Client: A phenylalanine on one strand stands out at this site on the target, isopentenyl-diphosphate Delta-isomerase. What does a minibinder need there?

The target sequence is: MNQMIEELLILVNQQDTPIGTMPKLLAHQRGCLHRAFSIFIFNHKNELLIQQRALHKYHSAGQWANSCCSHPRPQEETHDAALRRLNDELGFSTELKHVGEFIYKADVYGGLIEHEYDHLFVGYYDALVIPNPDEVSAIRWVSLDVLDKEIRIHPEKFTPWFKKIWEKYPLLNFYS

The starting binder is: MSPKLFILKFLARAALRIKDVTLRFNGSELEMKDDEESKEEFLKEFEEFIKEEEEEEKKRKEKQ

Computed backbone of the complex, before any changes:
């Protein structure tokens, strides 16, 4: 009864050149470099939209992350994928500006390896956000100062790497 | 704080906890390998990069 129906990810080299595809779970088991994107949505007060994702971690309940993170489908342009997932998860569309890339490799929960060529997008939105409850459990608008304070006070609500950053590297603590 | 600077500061916190990072942002590239010497060098370069972005934002506002 358990079918391993997983989306295919675009495998890439360090220059973002497609070199194949691979099922999502397998790519994370092997630590294969694959294309991804992260979206940061701001309002006119320069607050970041964050979302609470219940299904993103195997053992985590309701961890908070940036506005939207996902993967393009095979042969899908990354900007189009970002627009698609923004709408699917958060229920709105807005212009997204590509601002950079963040290529990283990290051990994550469950013995998996996240190895992503992560394209970074910025957008603006000031109206009511009605997230898709099948994808997102909650949203918040948060300033950097408030986010910093909440990670210190309620570290259990954020991903483990947010907590570890605050504990060991106060020089990058933007609160002070 | 501008969204650009917010994202850069946010990513700095994440980078310190992950293996082999390359950040390409606004035409610049910073690289960190998974060893302590590379991490310290990344921190120094990133702090300089942040200062430059903060100064550029200040200059843009002053030129208005």
């Amino acid at each position: 009864m358990n079918q391993m129906i997983e989306e295919l990810l675009i495998l890439v080299n360090q220059q973002d050149t497609p070199i194949g595809t691979m099922p999502k779970l397998l790519a994370h088991q092997r630590g294969c470099l694959h294309r991804a994107f992260s979206i940061f949505i701001f309002n006119h007060k320069n607050e970041l939209l964050i979302q609470q994702r219940a299904l993103h971690k195997y053992h985590s309940a309701g961890q908070w992350a940036n506005s939207c993170c996902s993967h393009p489908r095979p042969q899908e342009e990354t900007h189009d994928a970002a627009l698609r997932r923004l709408n699917d998860e958060l229920g709105f569309s807005t212009e997204l500006k590509h601002v950079g890339e963040f290529i990283y490799k990290a051990d994550v929960y469950g013995g998996l390896i996240e190895h992503e060529y992560d394209h970074l997008f910025v957008g603006y939105y000031d109206a009511l956000v009605i997230p898709n409850p099948d994808e997102v459990s909650a949203i918040r608008w948060v300033s950097l100062d408030v986010l910093d304070k909440e990670i210190r006070i309620h570290p259990e609500k954020f991903t483990p790497w947010f907590k570890k950053i605050w504990e060991k590297y106060p020089l990058l603590n933007f609160y002070s | 704080m501008s969204p650009k600077l917010f994202i850069l500061k946010f990513l700095a916190r994440a980078a310190l906890r992950i293996k082999d990072v390359t950040l390409r942002f606004n035409g610049s590239e910073l690289e960190m390998k998974d060893d302590e010497e590379s991490k310290e060098e990344f921190l120094k370069e990133f702090e300089e990069f942040i200062k430059e972005e903060e100064e550029e934002e200040k200059k843009r506002k002053e030129k208005q």

Consultant: That residue is target Phe102. Every structure and change in binding here is computed, and none is measured. The starting binder has no reliable pose, so its contacts are unknown. Each mutant is made from the running best and compared with it.

Client: What does Ala15 to Gly do in the binder's first helix?

Consultant: It is predicted to be damaging, and no pose emerges. Glycine's flexibility may destabilize the helix.

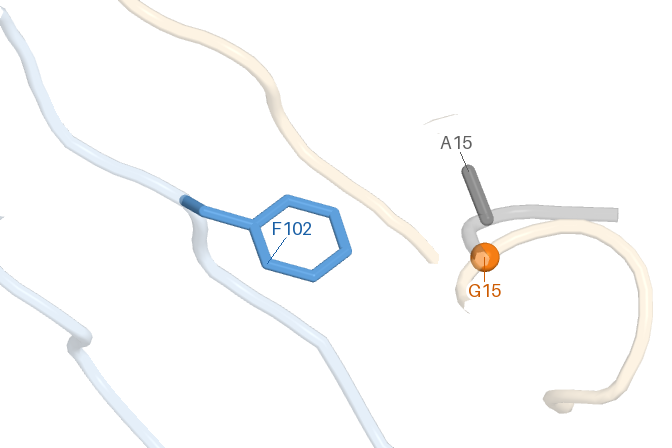
Ala15 to Gly, with the old side chain gray, the new residue orange and target Phe102 blue. In every panel, a dashed line is a polar contact in that particular model; the text counts only contacts that most of the models share.

Client: And Phe10 to Tyr with Ala15 to His, in that same helix?

Consultant: Predicted binding is weaker. Both add polar groups where there are none, but without a dependable pose neither can be blamed.

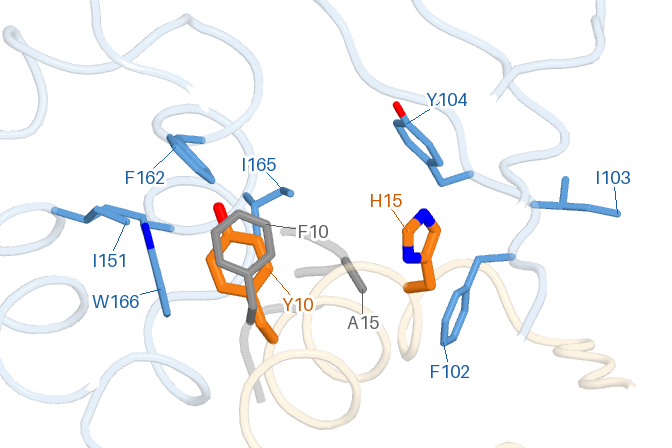
Phe10 to Tyr and Ala15 to His, with target Phe102, Tyr104 and Phe162.

Client: What about Lys9 to Ala in the helix, with Leu23 to Glu in the first strand?

Consultant: The pair is expected to reduce affinity. The binder remains unplaced, though a charge may sit poorly where leucine offers hydrophobic packing.

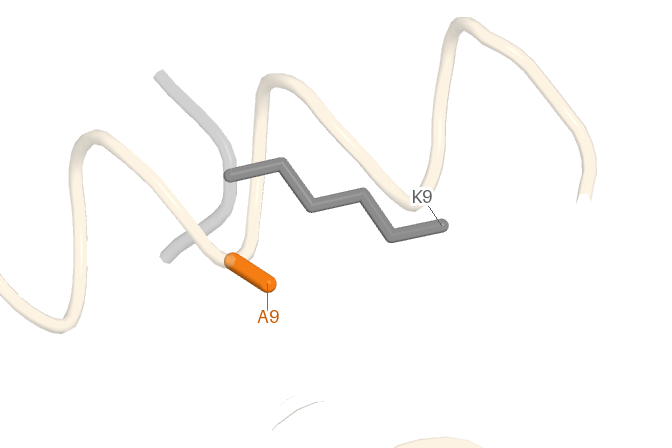
Lys9 to Ala, with the old binder laid onto the new pose.

Client: How do Ile7 to Asp and Arg17 to Met fare, both in the first helix?

Consultant: They are predicted to be damaging. There are no trustworthy contacts to consult, but aspartate is generally a poor helix former.

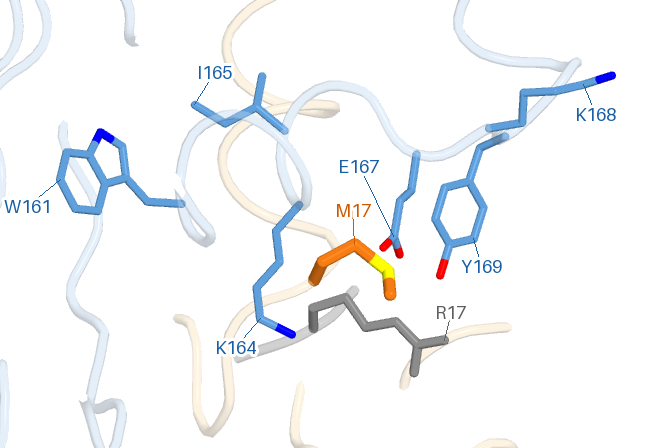
Arg17 to Met, with target Trp161, Ile165 and Tyr169.

Client: And Met1 to Ala at the binder's tip, with Phe10 to Met?

Consultant: This mutant is predicted to be tolerated, perhaps because both positions stay nonpolar. It gains no settled pose and is not carried forward.

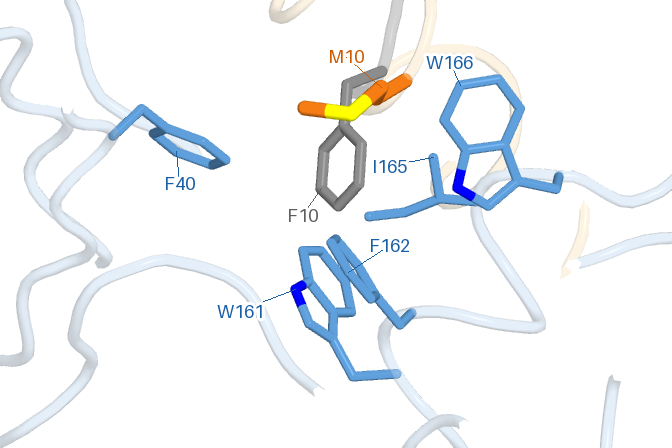
Phe10 to Met, with target Phe40, Trp161 and Phe162.

Client: What of helix Arg13 to Tyr with strand Val21 to Ile?

Consultant: Predicted binding is weaker. With the placement still uncertain, contacts cannot say why.

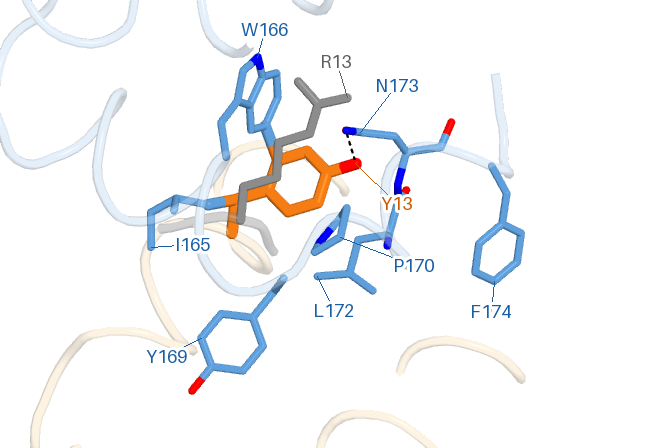
Arg13 to Tyr, with target Trp166, Tyr169 and Leu172.

Client: Lys9 to Arg, together with Arg24 to Ile on the strand?

Consultant: That is expected to reduce affinity. The strand loses a charge, but there is no firm pose to show whether that matters.

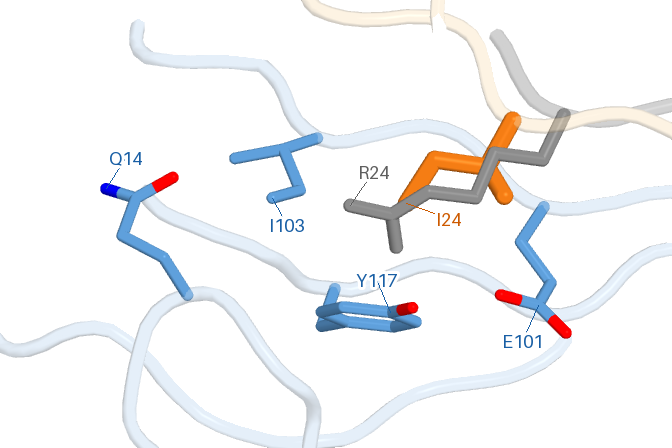
Arg24 to Ile, with target Glu101, Ile103 and Tyr117.

Client: What does Arg17 to Val do alone?

Consultant: It is predicted to be tolerated, with the pose still unresolved. The arginine seems dispensable, and the starting design stays the running best.

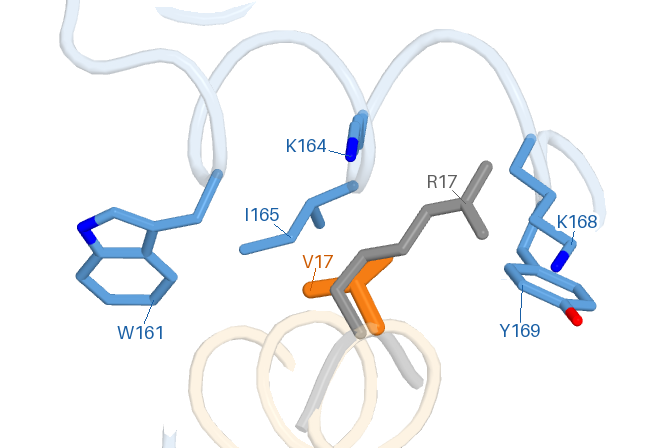
Arg17 to Val, with target Trp161, Ile165 and Lys168.

Client: And Lys9 to Arg with Val21 to Pro?

Consultant: The pair is predicted to be damaging and remains unplaced. Proline lacks a backbone amide hydrogen and may disrupt the strand.

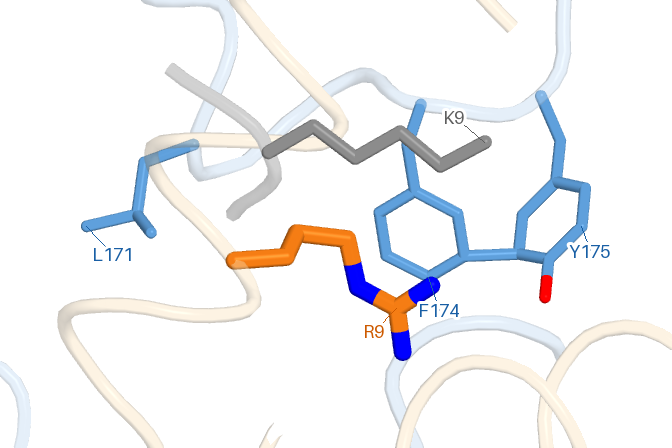
Lys9 to Arg near target Leu171 and Phe174, with the old binder laid onto the new pose.

Client: How about Met1 to Ile with Phe25 to His on the strand?

Consultant: Predicted binding is weaker, again without a credible pose. A less hydrophobic strand is one possible cause.

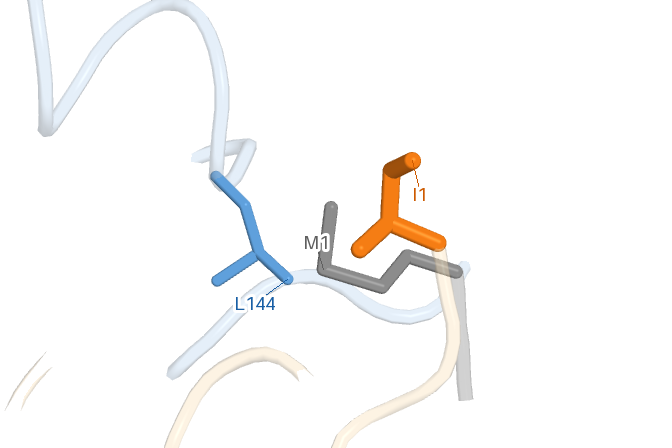
Met1 to Ile, with target Leu144.

Client: What about Arg17 to Gln with strand Thr22 to Ile, neither having known contacts?

Consultant: This mutant is predicted to be advantageous and becomes the running best, now with a defined pose. Binder Gln17 hydrogen-bonds to the backbone of target Lys163 and rests against that residue and Ile165. Binder Ile22 lies against target Ile103, and their backbones share a hydrogen bond. Strand pairing reinforced by hydrophobic contact plausibly anchors the binder, though the credit cannot be divided.

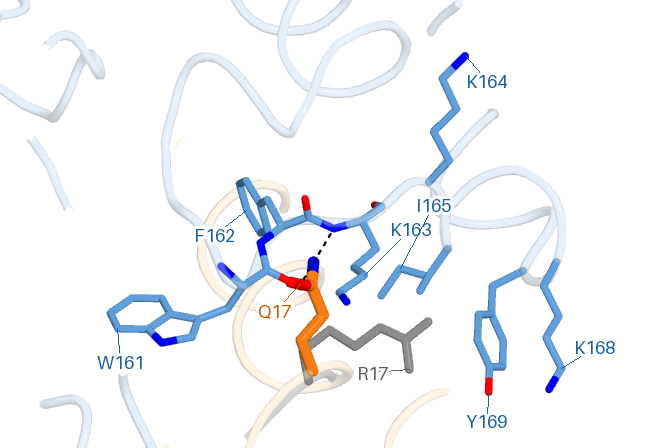
Arg17 to Gln, with target Lys163 and Ile165.

Client: And Arg13 to Lys with Leu23 to Lys? The arginine forms a salt bridge with target Asp148, touches Trp166 and Leu172, and hydrogen-bonds to the latter's backbone. Binder Leu23 meets target Phe102.

Consultant: Predicted binding is far weaker, and the pose is no longer reliable. Lysine keeps arginine's charge but not its broad hydrogen-bonding group, and at position 23 it puts a charge into a hydrophobic contact. Either could be responsible, although glutamate at 23 also belongs to a losing pair.

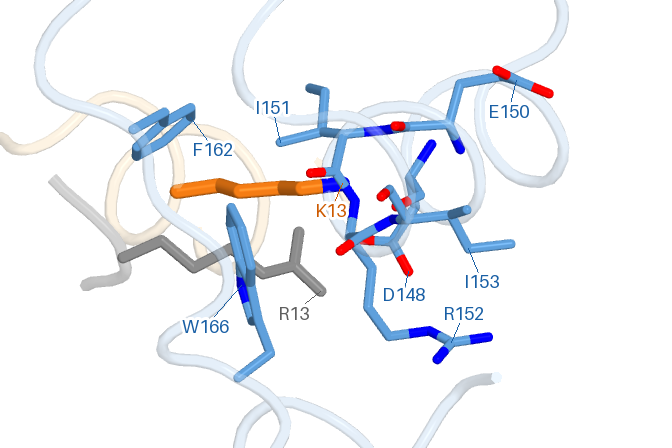
Arg13 to Lys, with target Asp148, Ile151 and Trp166.

Client: What of Phe6 to Trp with Arg24 to Val? The first, in the helix, nestles against target Leu48, Leu144 and Leu147. The second pairs backbones and forms a salt bridge with target Glu101, and hydrogen-bonds to Tyr117.

Consultant: They are expected to reduce affinity greatly, and the binder loses its defined placement. Tryptophan may crowd the leucines, while valine cannot make arginine's polar side-chain contacts. The two effects are not separated.

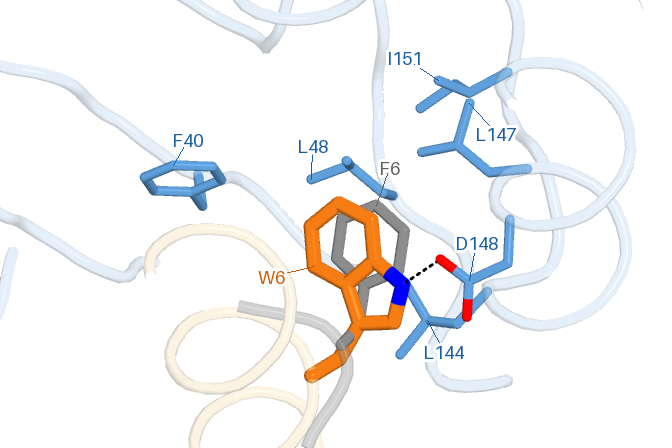
Phe6 to Trp, with target Leu48, Leu144 and Leu147.

Client: And Ala14 to Arg with Ile18 to Ala? The helix alanine only grazes target Phe102, while the loop isoleucine lies against target Phe102, Tyr104 and Ala106.

Consultant: The pair is expected to enhance affinity, and both are carried forward. Binder Arg14 lies along target Phe102 and hydrogen-bonds to Tyr104, while binder Ala18 just brushes target residues 104 to 106. Among other shifts, binder Glu40 gains a salt bridge with target Lys168. The smaller loop residue may make room for arginine to cover the aromatic ring.

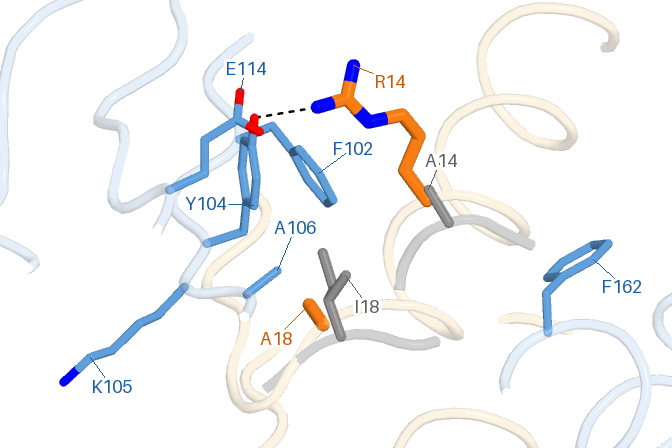
Ile18 to Ala and Ala14 to Arg, with target Phe102, Tyr104 and Ala106.

Client: How about Lys9 to Arg with Leu23 to Ile? They touch target Phe174 and Phe102, respectively.

Consultant: Predicted binding is stronger, making this the running best. Binder Arg9 hydrogen-bonds to the backbone of target Leu171 and Asn173 and contacts Leu172 and Phe174. Binder Ile23 stays on target Phe102. Isoleucine may favor the strand while arginine grips the target loop. Arg9 also appears in two losing pairs, so any benefit from it seems to depend on context.

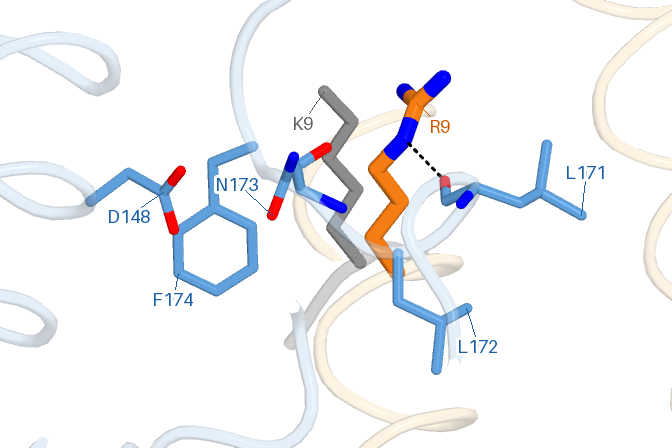
Lys9 to Arg, with target Leu171, Leu172, Asn173 and Phe174.

Client: What does Phe25 to Val do? The ring sits against target Val99.

Consultant: It is predicted to be damaging. The valine scarcely reaches target Val99 and Gly100, and contacts gained elsewhere do not compensate. The position seems to need a large hydrophobic side chain, which also fits the earlier histidine mutant.

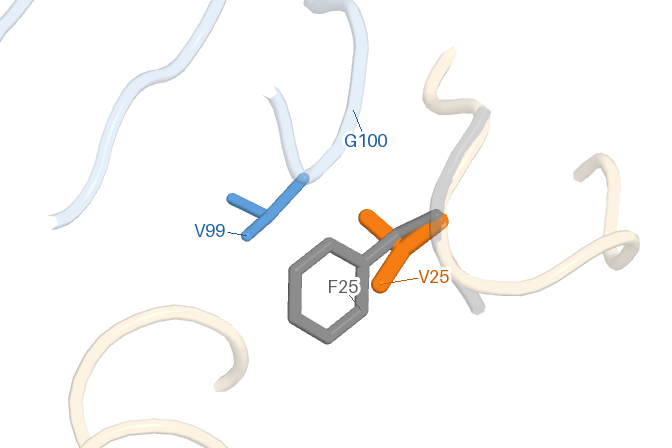
Phe25 to Val, with target Val99 and Gly100.

Client: And Phe10 to His with Asp35 to Ser? The ring meets target Phe40, Trp161 and Phe162, while the loop aspartate has no lasting target contact.

Consultant: This is expected to reduce affinity. Histidine keeps only target Phe40, and serine makes no steady contact either. A polar ring probably suits this aromatic cluster poorly, consistent with the tyrosine and methionine mutants, though the loop mutation could contribute.

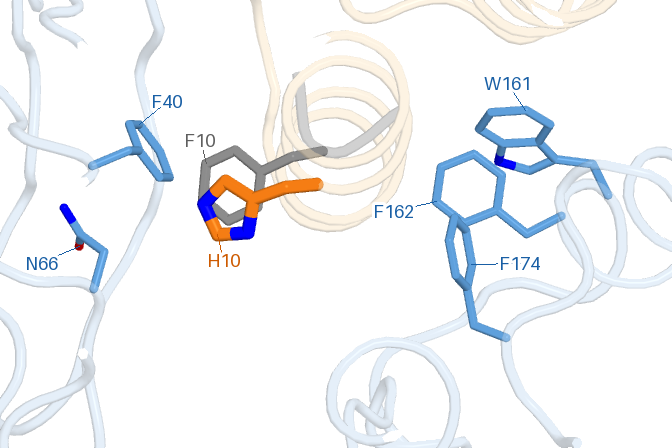
Phe10 to His, with target Phe40, Trp161 and Phe162.

Client: What about Met1 to Gln with Leu11 to Met? The tip touches target Leu144 and Phe174, and the helix leucine touches target Phe102 and Leu120.

Consultant: Predicted binding is weaker. Glutamine retains only target Leu144, while binder Met11 keeps both partners. Some contacts appear elsewhere, but binder Arg9 lets go of target Leu171 and Leu172, and binder Arg14 loses a salt bridge with target Asp118. The cost may therefore be partly indirect.

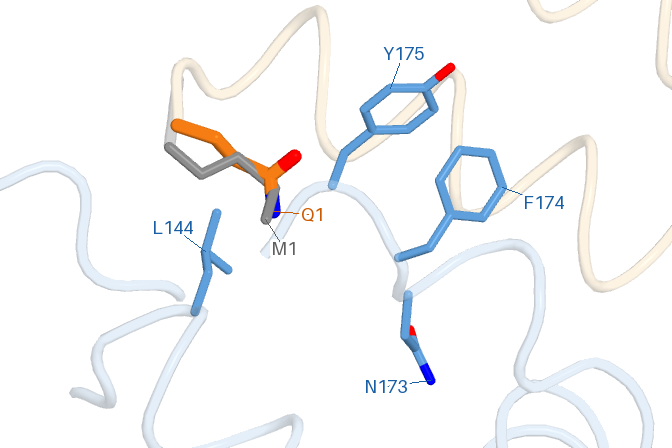
Met1 to Gln, with target Leu144 and Phe174.

Client: And Ala12 to Leu, in the first helix? The alanine touches target Leu172.

Consultant: It is predicted to be advantageous and is kept. Leucine reaches both target Leu172 and Phe174, and the pose shifts. Binder Met1 leaves target Leu144 and Phe174 and makes backbone hydrogen bonds to target Asn46 and Asp145. Fuller coverage of the hydrophobic loop is the likely reason, perhaps aided by the shift.

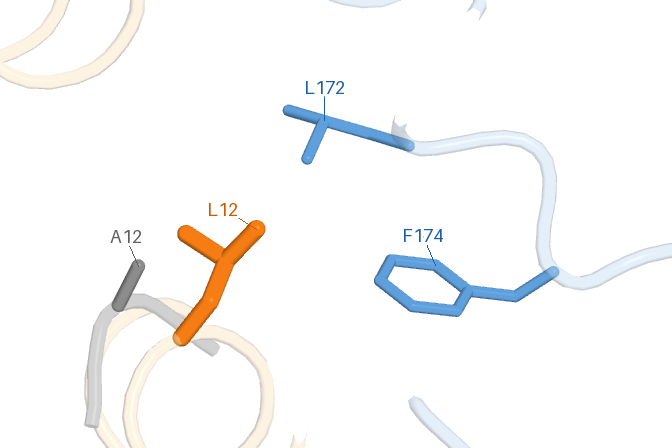
Ala12 to Leu, with target Leu172 and Phe174.

Client: Which design comes out best overall?

Consultant: That one, with a confidently modelled interface and far stronger predicted binding than the start. It carries Lys9 to Arg, Ala12 to Leu, Ala14 to Arg, Arg17 to Gln, Ile18 to Ala, Thr22 to Ile and Leu23 to Ile.

Its sequence is: MSPKLFILRFLLRRALQAKDVIIRFNGSELEMKDDEESKEEFLKEFEEFIKEEEEEEKKRKEKQ

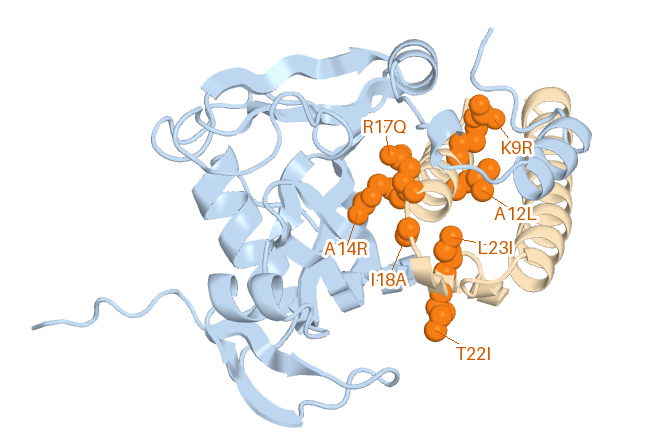
The final complex, with the target pale blue, the binder pale orange and side chains that differ from the start as orange spheres.

Client: So what does this target want from a binder?

Consultant: The predictions favor a strand that pairs with the backbone of target Glu101, Ile103 and Lys105. On that binder strand they favor isoleucines at 22 and 23, Arg24 facing target Glu101, and a bulky Phe25 on target Val99. Binder Leu11, Arg14, Val21 and Ile23 surround target Phe102, with a small residue at binder position 18.

Along the first helix they favor hydrophobic side chains: Phe6 among the target's leucines, Phe10 on target Phe40, and Leu12 on target Leu172 and Phe174. Binder Arg9 and Arg13 both end up in salt bridges with target Asp148. The second helix covers the target from Trp161 to Leu172, though no mutant probes it.

They disfavor glycine at binder position 15 and a smaller side chain at 25. Less certainly, since the evidence comes from paired mutations, they disfavor polar rings at 10, charge at 23, proline in the strand, extra bulk at 6, and giving up the arginines at 13 and 24.